# Side-chain swaps in an antibody against a HigA2-like protein

The target was a HigA2-like helix-turn-helix domain-containing protein from Cyanophyceae.

Target sequence: MTMTQGGDNVFEDLGFGAEEAADLKARADLMIKLRRYILNQGLTTEQAAALLGETQRQINNLMNGEIDLFSVEKLINMLVKTRM

Starting antibody Fv, numbered sequentially along each chain: VH: DVQLQESGPSLVKPSQTLSLTCSVTGDSITNRASSWIRKFPGNRLEYMGFVSLHRKKYYNPSLKSRISITRDTSKNQYYLDLNSVTTEDTATYYCANGWFEYWGQGTLVTVSA VL: DIVLTQSPATLSVTPGNSVSLSCRASQSIYSFLHWYQQKSHESPRLLIKYVYNTHSGIPSRFSGSGSGTDFTLSINSVETEDFGMYFCQQDLDDVMTFGGGTKLEIK

Predicted starting complex, target first:
């Protein structure tokens, strides 16, 4: 498969409609940034939960890439807390 | 209200270390990330780095080998050290709280022989 | 690095008229875009956080809009105290960046 320009949104390549694919891409991108932040800061699950205003279970879901358990709005609010 | 004030030399010679202090009143520096920003002649702003609540540090890669930001919580102060300065480091230096809601007044630092 | 491009570089306006200042990001920054004002001989002042959220004490004539890569600061009925530099800033990445600024000046 030659995906030279099609790499902009993998979810469209998987057959999702444009609106849903854009939402999924946003969630994926934000989750990657949050996981990177947690790893770069050396946070434990407990510390990340406290910082991000989430349960430890949700931090585990984030670290495991459980995209269906997060909304774009929630992920933005979580990322805002890392900028405090 | 939170207030930040920069202090330090206004003139530094090339190859020396520029050392600035940010004094904070109205809030503990342990409650927010501690940031430094500079404004070059010509109005270009550059984010320099921060120290987080958990003492983790981020430095702009363009400054990584030369910059150090440290804190003294007992004095409610934090510091900028910029090594090996050149005339290109002439700028107004600002300290700010984590998300730039409060800024210091700024201090002009000139690097010249 | 995420590059923020502000246009125009200089905007001349007669007090009482309205203006729009543009900020464009080199990649999507979602809503992680903030606006600052800096008047001559002053430190920057936060105007708007996260595209839309006017900071406490900022006059209602300031508003923000946009998302993704294209953002706008609007000033309704410009007052003489509004002249100065305006900067956008992103904090999506740890390498936070500022735009080059727009100078708002009297026509």
């Amino acid at each position: 498969m030659t995906m030279t320009q099609g790499g902009d949104n993998v979810f469209e390549d998987l057959g999702f409609g444009a609106e849903e694919a854009a939402d999924l891409k946003a969630r994926a991108d934000l989750m990657i940034k949050l996981r990177r932040y947690i790893l770069n800061q050396g946070l434990t699950t407990e510390q990340a939960a406290a910082l991000l205003g989430e349960t430890q279970r949700q931090i585990n879901n984030l670290m495991n890439g459980e995209i269906d358990l997060f909304s774009v709005e929630k992920l933005i609010n979580m990322l805002v807390k890392t900028r405090m | 209200d939170v207030q930040l004030q920069e202090s330090g030399p206004s003139l530094v010679k090339p190859s020396q270390t520029l050392s600035l202090t940010c004094s904070v009143t109205g809030d503990s520096i342990t409650n927010r990330a501690s940031s430094w920003i500079r404004k070059f002649p010509g109005n270009r702003l550059e984010y320099m780095g921060f120290v987080s609540l958990h003492r983790k540090k981020y430095y702009n890669p363009s400054l990584k080998s030369r910059i150090s930001i440290t804190r003294d919580t007992s004095k409610n102060q934090y510091y900028l050290d910029l090594n090996s300065v050149t005339t290109e480091d002439t700028a107004t230096y600002y300290c700010a709280n984590g998300w730039f809601e409060y800024w210091g007044q700024g201090t002009l630092v000139t690097v010249s022989a | 690095d995420i590059v923020l491009t502000q246009s125009p570089a200089t905007l001349s306006v007669t007090p009482g008229n309205s203006v729009s200042l543009s900020c464009r990001a080199s990649q999507s920054i979602y809503s992680f875009l903030h606006w600052y004002q800096q008047k001559s001989h002053e430190s920057p002042r936060l105007l708007i956080k996260y595209v839309y959220n006017t900071h406490s004490g900022i006059p209602s004539r300031f508003s923000g809009s946009g998302s993704g890569t294209d953002f706008t600061l609007s000033i309704n009925s410009v007052e003489t105290e509004d002249f100065g530099m305006y900067f956008c800033q992103q904090d999506l990445d740890d390498v936070m960046t500022f735009g080059g600024g727009t100078k708002l000046e009297i026509k």

All structures and binding outcomes here were computed rather than measured, so read them as predictions.

## Trial 1: Light-chain L92Y and D93E

Per the model, binding after light-chain L92Y and D93E rose above that of the starting antibody. In CDR-L3, Y92 kept the leucine's packing against target K33 and its backbone hydrogen bond to target R83, and also reached target L79. E93 preserved the salt bridge to target K33. The larger ring plausibly buried more nonpolar surface, though neither swap was tested alone. This variant became the working design.

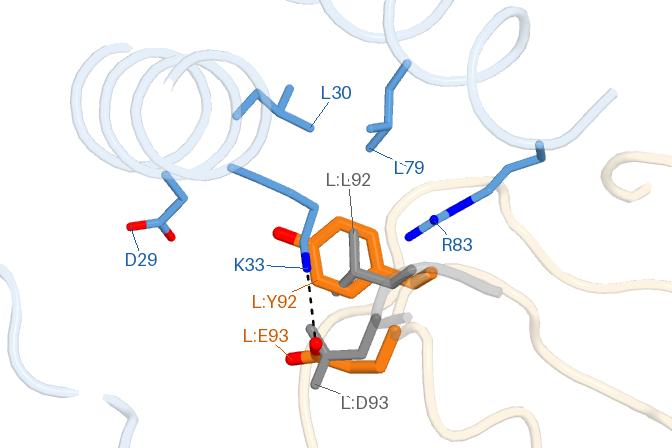
Light-chain L92Y and D93E near target K33, L79 and R83, with old side chains gray, new ones orange and target residues blue. Throughout, dashed lines are the polar contacts of just the one model drawn; the discussion ignores those that don't recur across predictions.

## Trial 2: Heavy-chain H54P

For this antibody, heavy-chain H54P was predicted to help binding. The CDR-H2 histidine had rested against target L51, whereas proline made no lasting contact. Meanwhile, light-chain Y30 traded a hydrogen bond to target D29 for packing against target I76, and light-chain F32 reached target R83. Proline may have acted indirectly by restricting the loop's shape. The swap was kept.

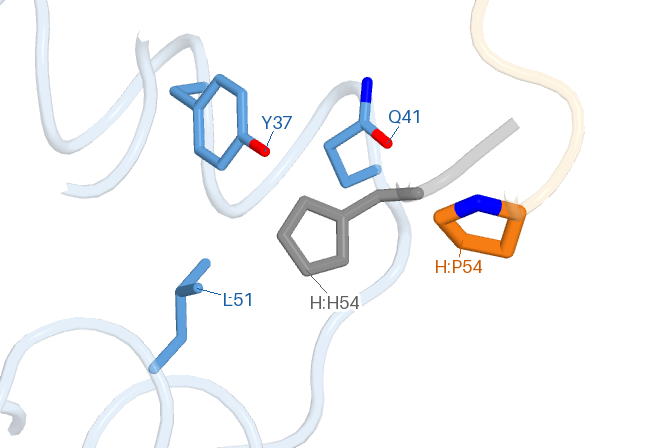
Heavy-chain H54P near target Y37, Q41 and L51.

## Trial 3: Heavy-chain R32D

When heavy-chain R32D was modeled, the complex was destabilized. The swap reversed a charge in CDR-H1, but neither residue steadily touched the target, so contacts did not explain the loss. The working design kept its arginine.

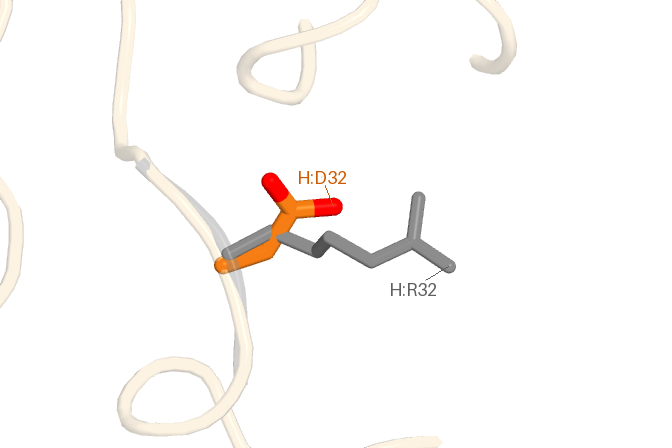
Heavy-chain R32D, with the old binder laid onto the new pose and no target residue close enough to draw.

## Trial 4: Heavy-chain K56N and light-chain Y30S

In the variant with heavy-chain K56N and light-chain Y30S, the predicted interaction was greatly weakened. K56 had only grazed target Q41, while Y30 in CDR-L1 had covered target A26, L30 and I76. Serine was probably too small and polar for that patch, but the variant could not be placed reliably, and either swap could have contributed. Both were dropped.

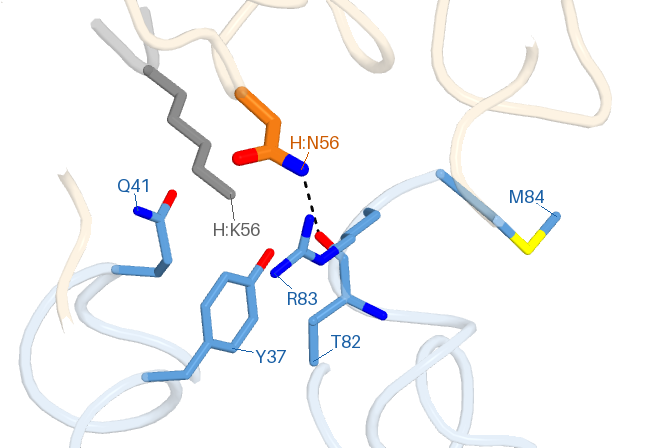
Heavy-chain K56N near target Y37, Q41 and T82.

## Trial 5: Light-chain Y30V, Y50F, E93Y and D94E

Predicted binding after light-chain Y30V, Y50F, E93Y and D94E was sharply reduced. No trustworthy pose emerged, leaving only the old contacts as clues. Valine removed the ring lying against target A26, L30 and I76, and neutral Y93 could not replace the salt bridge to target K33. The other swaps altered the partners of target V80 and R83. None was retained.

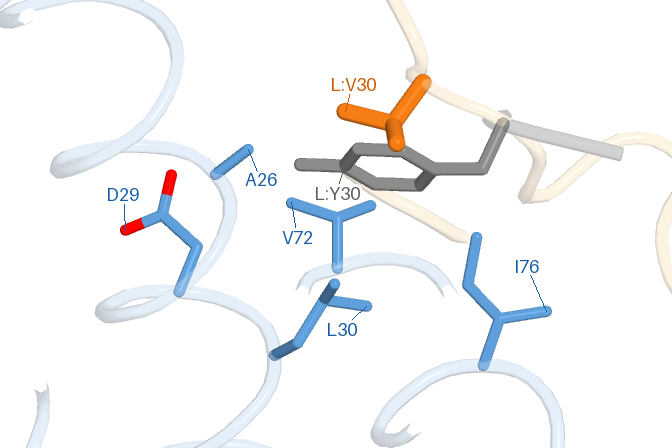
Light-chain Y30V near target A26, L30 and I76.

## Trial 6: Light-chain Y50F

Carrying light-chain Y50F alone, the antibody was expected to attach less firmly. Both rings at this CDR-L2 position packed against target V80. The only chemical difference was the missing hydroxyl, and the contacts offered no reason for its effect. The working design stayed as it was.

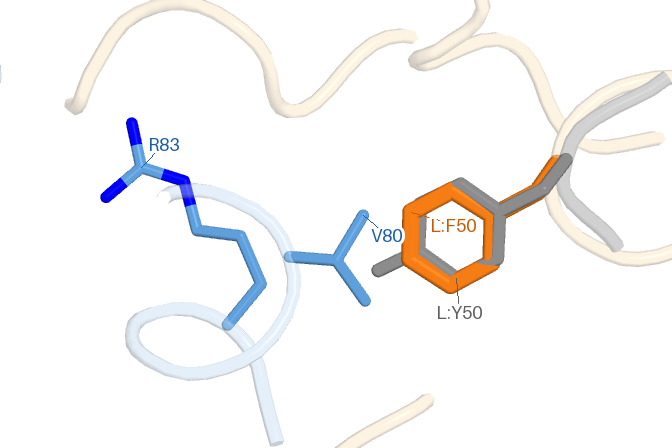
Light-chain Y50F beside target V80 and R83.

## Trial 7: Light-chain Y30L and Y52S

After light-chain Y30L and Y52S, modeled binding fell relative to the working design. Leucine still met target L30 and I76 but missed target A26, and light-chain F32 lost contact with target R83. Position 52 had no steady contact before or after. Nonpolar character without a ring's reach may have been insufficient at position 30, although the swaps were not separated. Both were discarded.

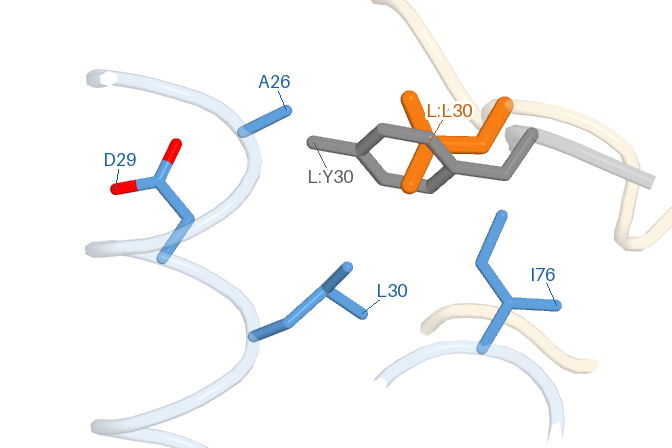
Light-chain Y30L near target A26, D29, L30 and I76.

## Trial 8: Heavy-chain L53I and K56Q, light-chain Y50R and M96F

Together, heavy-chain L53I and K56Q and light-chain Y50R and M96F helped predicted binding. Where lysine had brushed target Q41, Q56 packed against target Y37 and L51 and hydrogen-bonded to target Y37 and the T82 backbone. Its neutral amide, both donor and acceptor, seemed suited to this partly polar site. F96 gained packing against target R83, R50 only skimmed target V80, and position 53 remained without steady contact.

The pose also shifted. Heavy-chain A33 and K57 formed backbone hydrogen bonds to target M84 and Q41, respectively, and heavy-chain W99 reached target V80, while light-chain Y30 and F32 lost some packing. No single swap could be credited, and all four entered the working design.

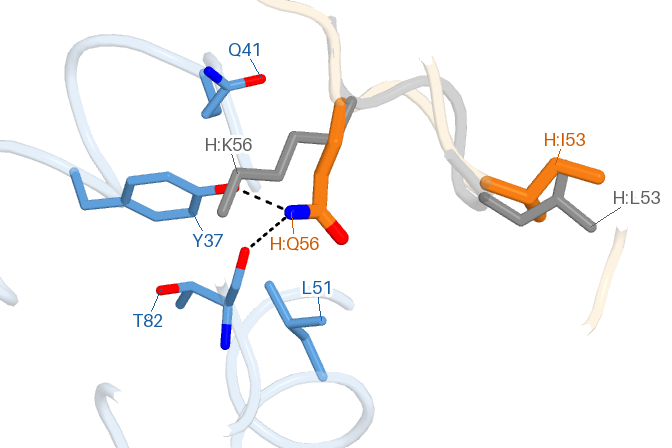
Heavy-chain K56Q and L53I near target Y37, Q41, L51 and T82, with the old binder laid onto the new pose.

## Trial 9: Heavy-chain R55G and W99P

Modeling heavy-chain R55G and W99P gave a less stable complex. In CDR-H3, W99 had spanned target V80, R83 and M84, but proline scarcely reached even R83. Position 55 made no steady contact in either form. The pose moved, bringing heavy-chain I53 against target M84 but breaking the backbone hydrogen bonds of heavy-chain A33 and K57. Lost bulk and altered loop flexibility were both possible causes. Neither swap was kept.

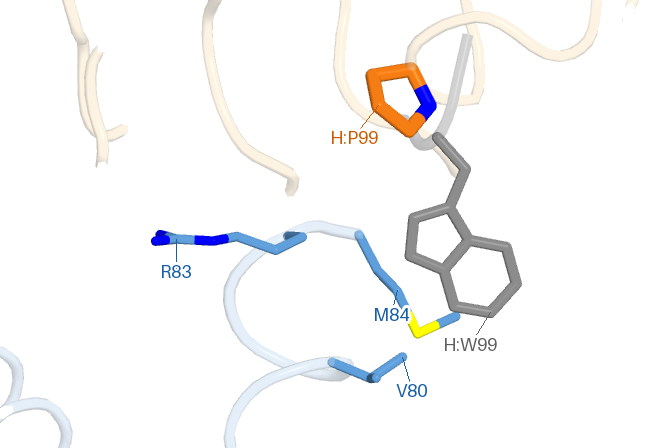
Heavy-chain W99P beside target V80, R83 and M84.

## Trial 10: Heavy-chain Y58N

In the heavy-chain Y58N variant, the computed interaction was strengthened. The CDR-H2 tyrosine had made no consistent contact, and the smaller asparagine only grazed target R83, too little to explain the gain. N58 joined the working design.

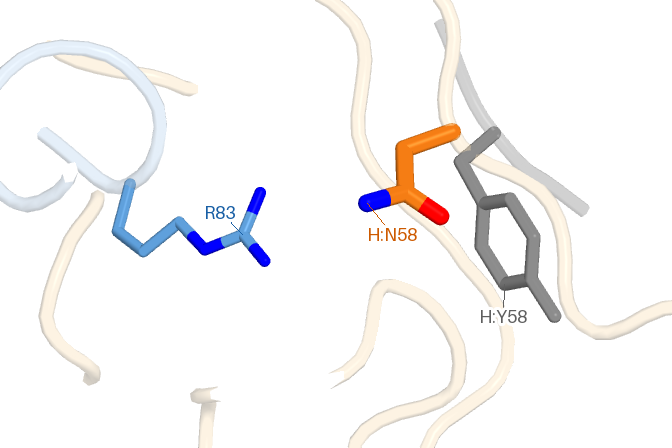
Heavy-chain Y58N near target R83.

## Trial 11: Heavy-chain A33W and light-chain Y92I

Binding after heavy-chain A33W and light-chain Y92I was predicted to be reduced. W33 packed against target T82 and R83 but lacked alanine's backbone hydrogen bond with target M84. I92 kept most of tyrosine's contacts, losing a backbone hydrogen bond to target K33. Elsewhere, packing was gained at target Q41 and L30 and lost at target L51 and V80. The bulky tryptophan may have prevented a close backbone approach. Both swaps were set aside.

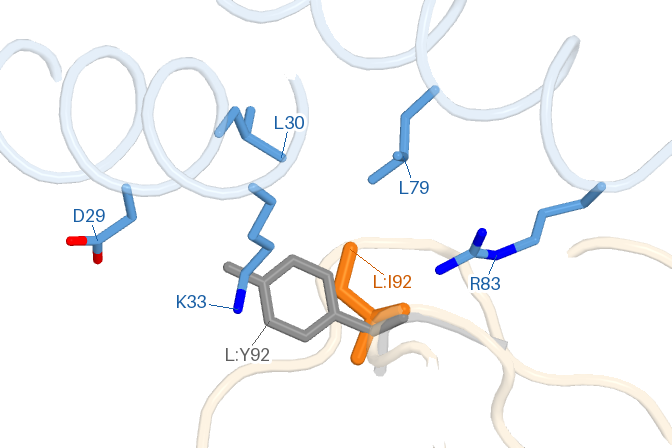
Light-chain Y92I near target K33, L79 and R83.

## Trial 12: Light-chain S31M

With light-chain S31M, the antibody was expected to hold the target less firmly. The CDR-L1 serine had lightly touched target I76, and methionine packed against both I76 and V80. However, heavy-chain A33 and light-chain Y30 lost their hydrogen bonds to target M84 and D29, and heavy-chain P54 left target L51. The local gain apparently cost more elsewhere, so serine stayed.

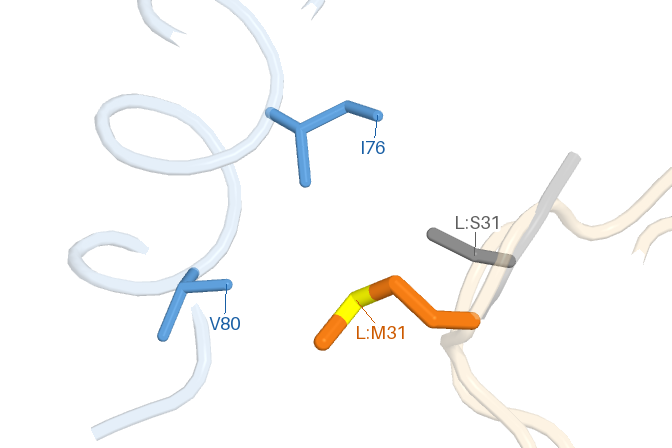
Light-chain S31M beside target I76 and V80.

## Trial 13: Heavy-chain P54F, Q56N and W99P, light-chain E93V

Per the model, heavy-chain P54F, Q56N and W99P with light-chain E93V moved binding steeply downward. F54 still met target L51, but the shorter N56 engaged target Q41 instead of Y37 and L51. P99 gave up most of tryptophan's contacts, and V93 lost the salt bridge to target K33. The backbone hydrogen bonds of heavy-chain A33 and K57 also disappeared. These losses probably added up, and the working design was unchanged.

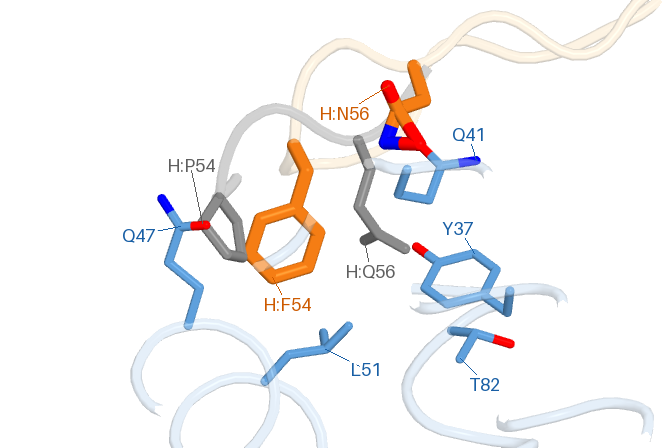
Heavy-chain Q56N and P54F near target Y37, Q41 and L51.

## Trial 14: Heavy-chain R32M and G98R, light-chain S31R and D94S

Heavy-chain R32M and G98R with light-chain S31R and D94S severely hindered predicted binding. No dependable pose was found. In the working design, R32 had come to rest against target M84, while D94 touched target Y37 and paired with target R83. G98 had lain just against target R83 and M84, and S31 against target I76. Arginines at those small positions could have crowded the interface, while serine removed a negative partner for target R83. All were dropped.

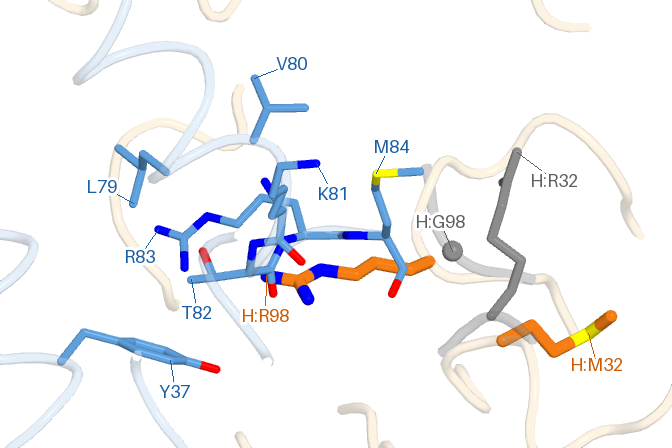
Heavy-chain G98R and R32M near target T82, R83 and M84, with the variant laid onto the earlier design's pose.

## Trial 15: Heavy-chain W99I and light-chain Y30W

When heavy-chain W99I and light-chain Y30W were modeled, the complex was stabilized. Y30 had touched target A26 and hydrogen-bonded to target D29, whereas W30 spread across target M1, A26, L30, V72 and I76. I99 kept packing against target R83 but lost the backbone hydrogen bond there, along with contacts to target V80 and M84. The broad indole's fit on a nonpolar patch plausibly outweighed those losses, though neither swap was isolated. Both were carried forward.

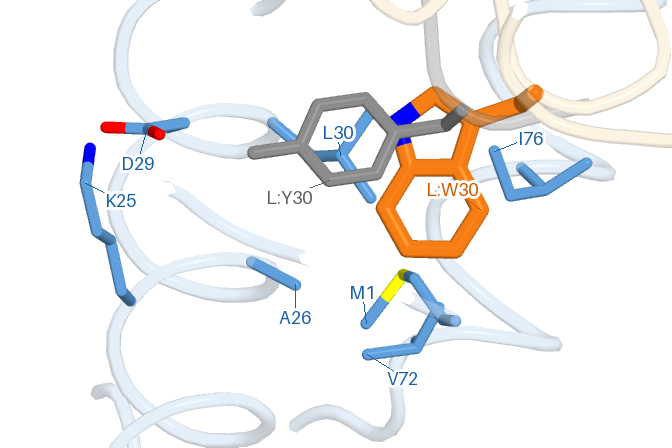
Light-chain Y30W among target M1, A26, L30, V72 and I76.

## Trial 16: Light-chain F32V and Y92M

In the variant with light-chain F32V and Y92M, the modeled interaction was far weaker. F32 had covered target I76, L79 and V80, and Y92 had covered target L30, K33 and L79. Removing both rings probably left this helical surface poorly filled, but the new pose was too uncertain to confirm that. The working design retained both aromatics.

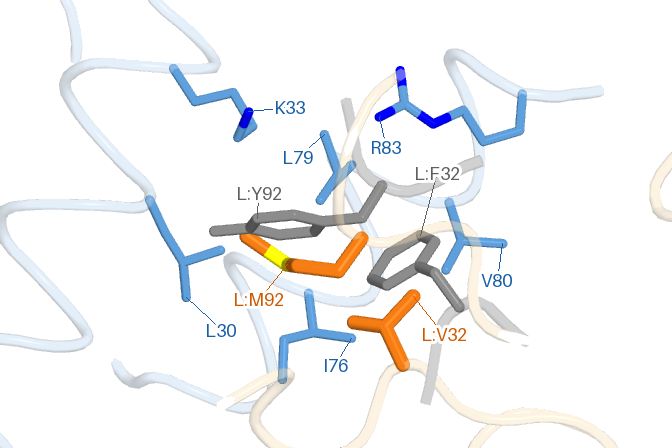
Light-chain Y92M and F32V near target L30, K33, I76, L79 and V80.

## Trial 17: Heavy-chain P54Y and I99R, light-chain D91Y and Y92L

Computed binding after heavy-chain P54Y and I99R with light-chain D91Y and Y92L was greatly reduced. The antibody had no reliable placement. I99 and D91 had both packed against target R83, so adding a positive charge and removing a negative one there may have been unfavorable. The other swaps added bulk beside target Q47 and L51 and removed a ring beside target L79. None was adopted.

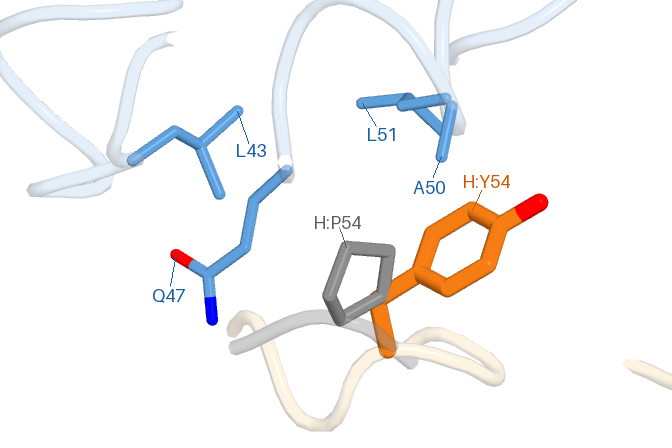
Heavy-chain P54Y near target L43, Q47 and L51, with the variant laid onto the earlier design's pose.

## The resulting design and what the target favored

The best design was the one from trial 15, with a confidently modeled interface and far better predicted binding than the start. It carried heavy-chain L53I, H54P, K56Q, Y58N and W99I, and light-chain Y30W, Y50R, L92Y, D93E and M96F.

Final sequence: VH: DVQLQESGPSLVKPSQTLSLTCSVTGDSITNRASSWIRKFPGNRLEYMGFVSIPRQKNYNPSLKSRISITRDTSKNQYYLDLNSVTTEDTATYYCANGIFEYWGQGTLVTVSA VL: DIVLTQSPATLSVTPGNSVSLSCRASQSIWSFLHWYQQKSHESPRLLIKRVYNTHSGIPSRFSGSGSGTDFTLSINSVETEDFGMYFCQQDYEDVFTFGGGTKLEIK

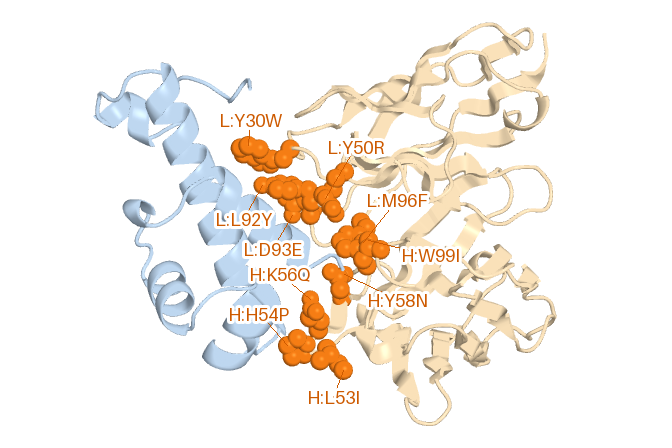
The whole final complex, with the target pale blue, the binder pale orange and side chains that differ from the start as orange spheres.

The predictions favored aromatic light-chain W30, F32 and Y92 over the nonpolar surface around target L30, I76, L79 and V80. They also favored acidic light-chain E93 and D94 opposite target K33 and R83, with light-chain D91 and F96 and nonpolar heavy-chain I99 packed around that arginine. Heavy-chain Q56 supplied an amide long enough to reach target Y37, P54 lay against target L51, and heavy-chain A33 and K57 provided backbone hydrogen bonds.

Tested singly, heavy-chain R32D and light-chain Y50F and S31M were disfavored. With less certainty about each swap, the combined trials argued against shrinking the light-chain aromatics, removing either salt bridge, putting proline at heavy-chain 99 or bulk at heavy-chain 33, and adding arginine at heavy-chain 98 or 99, beside target R83.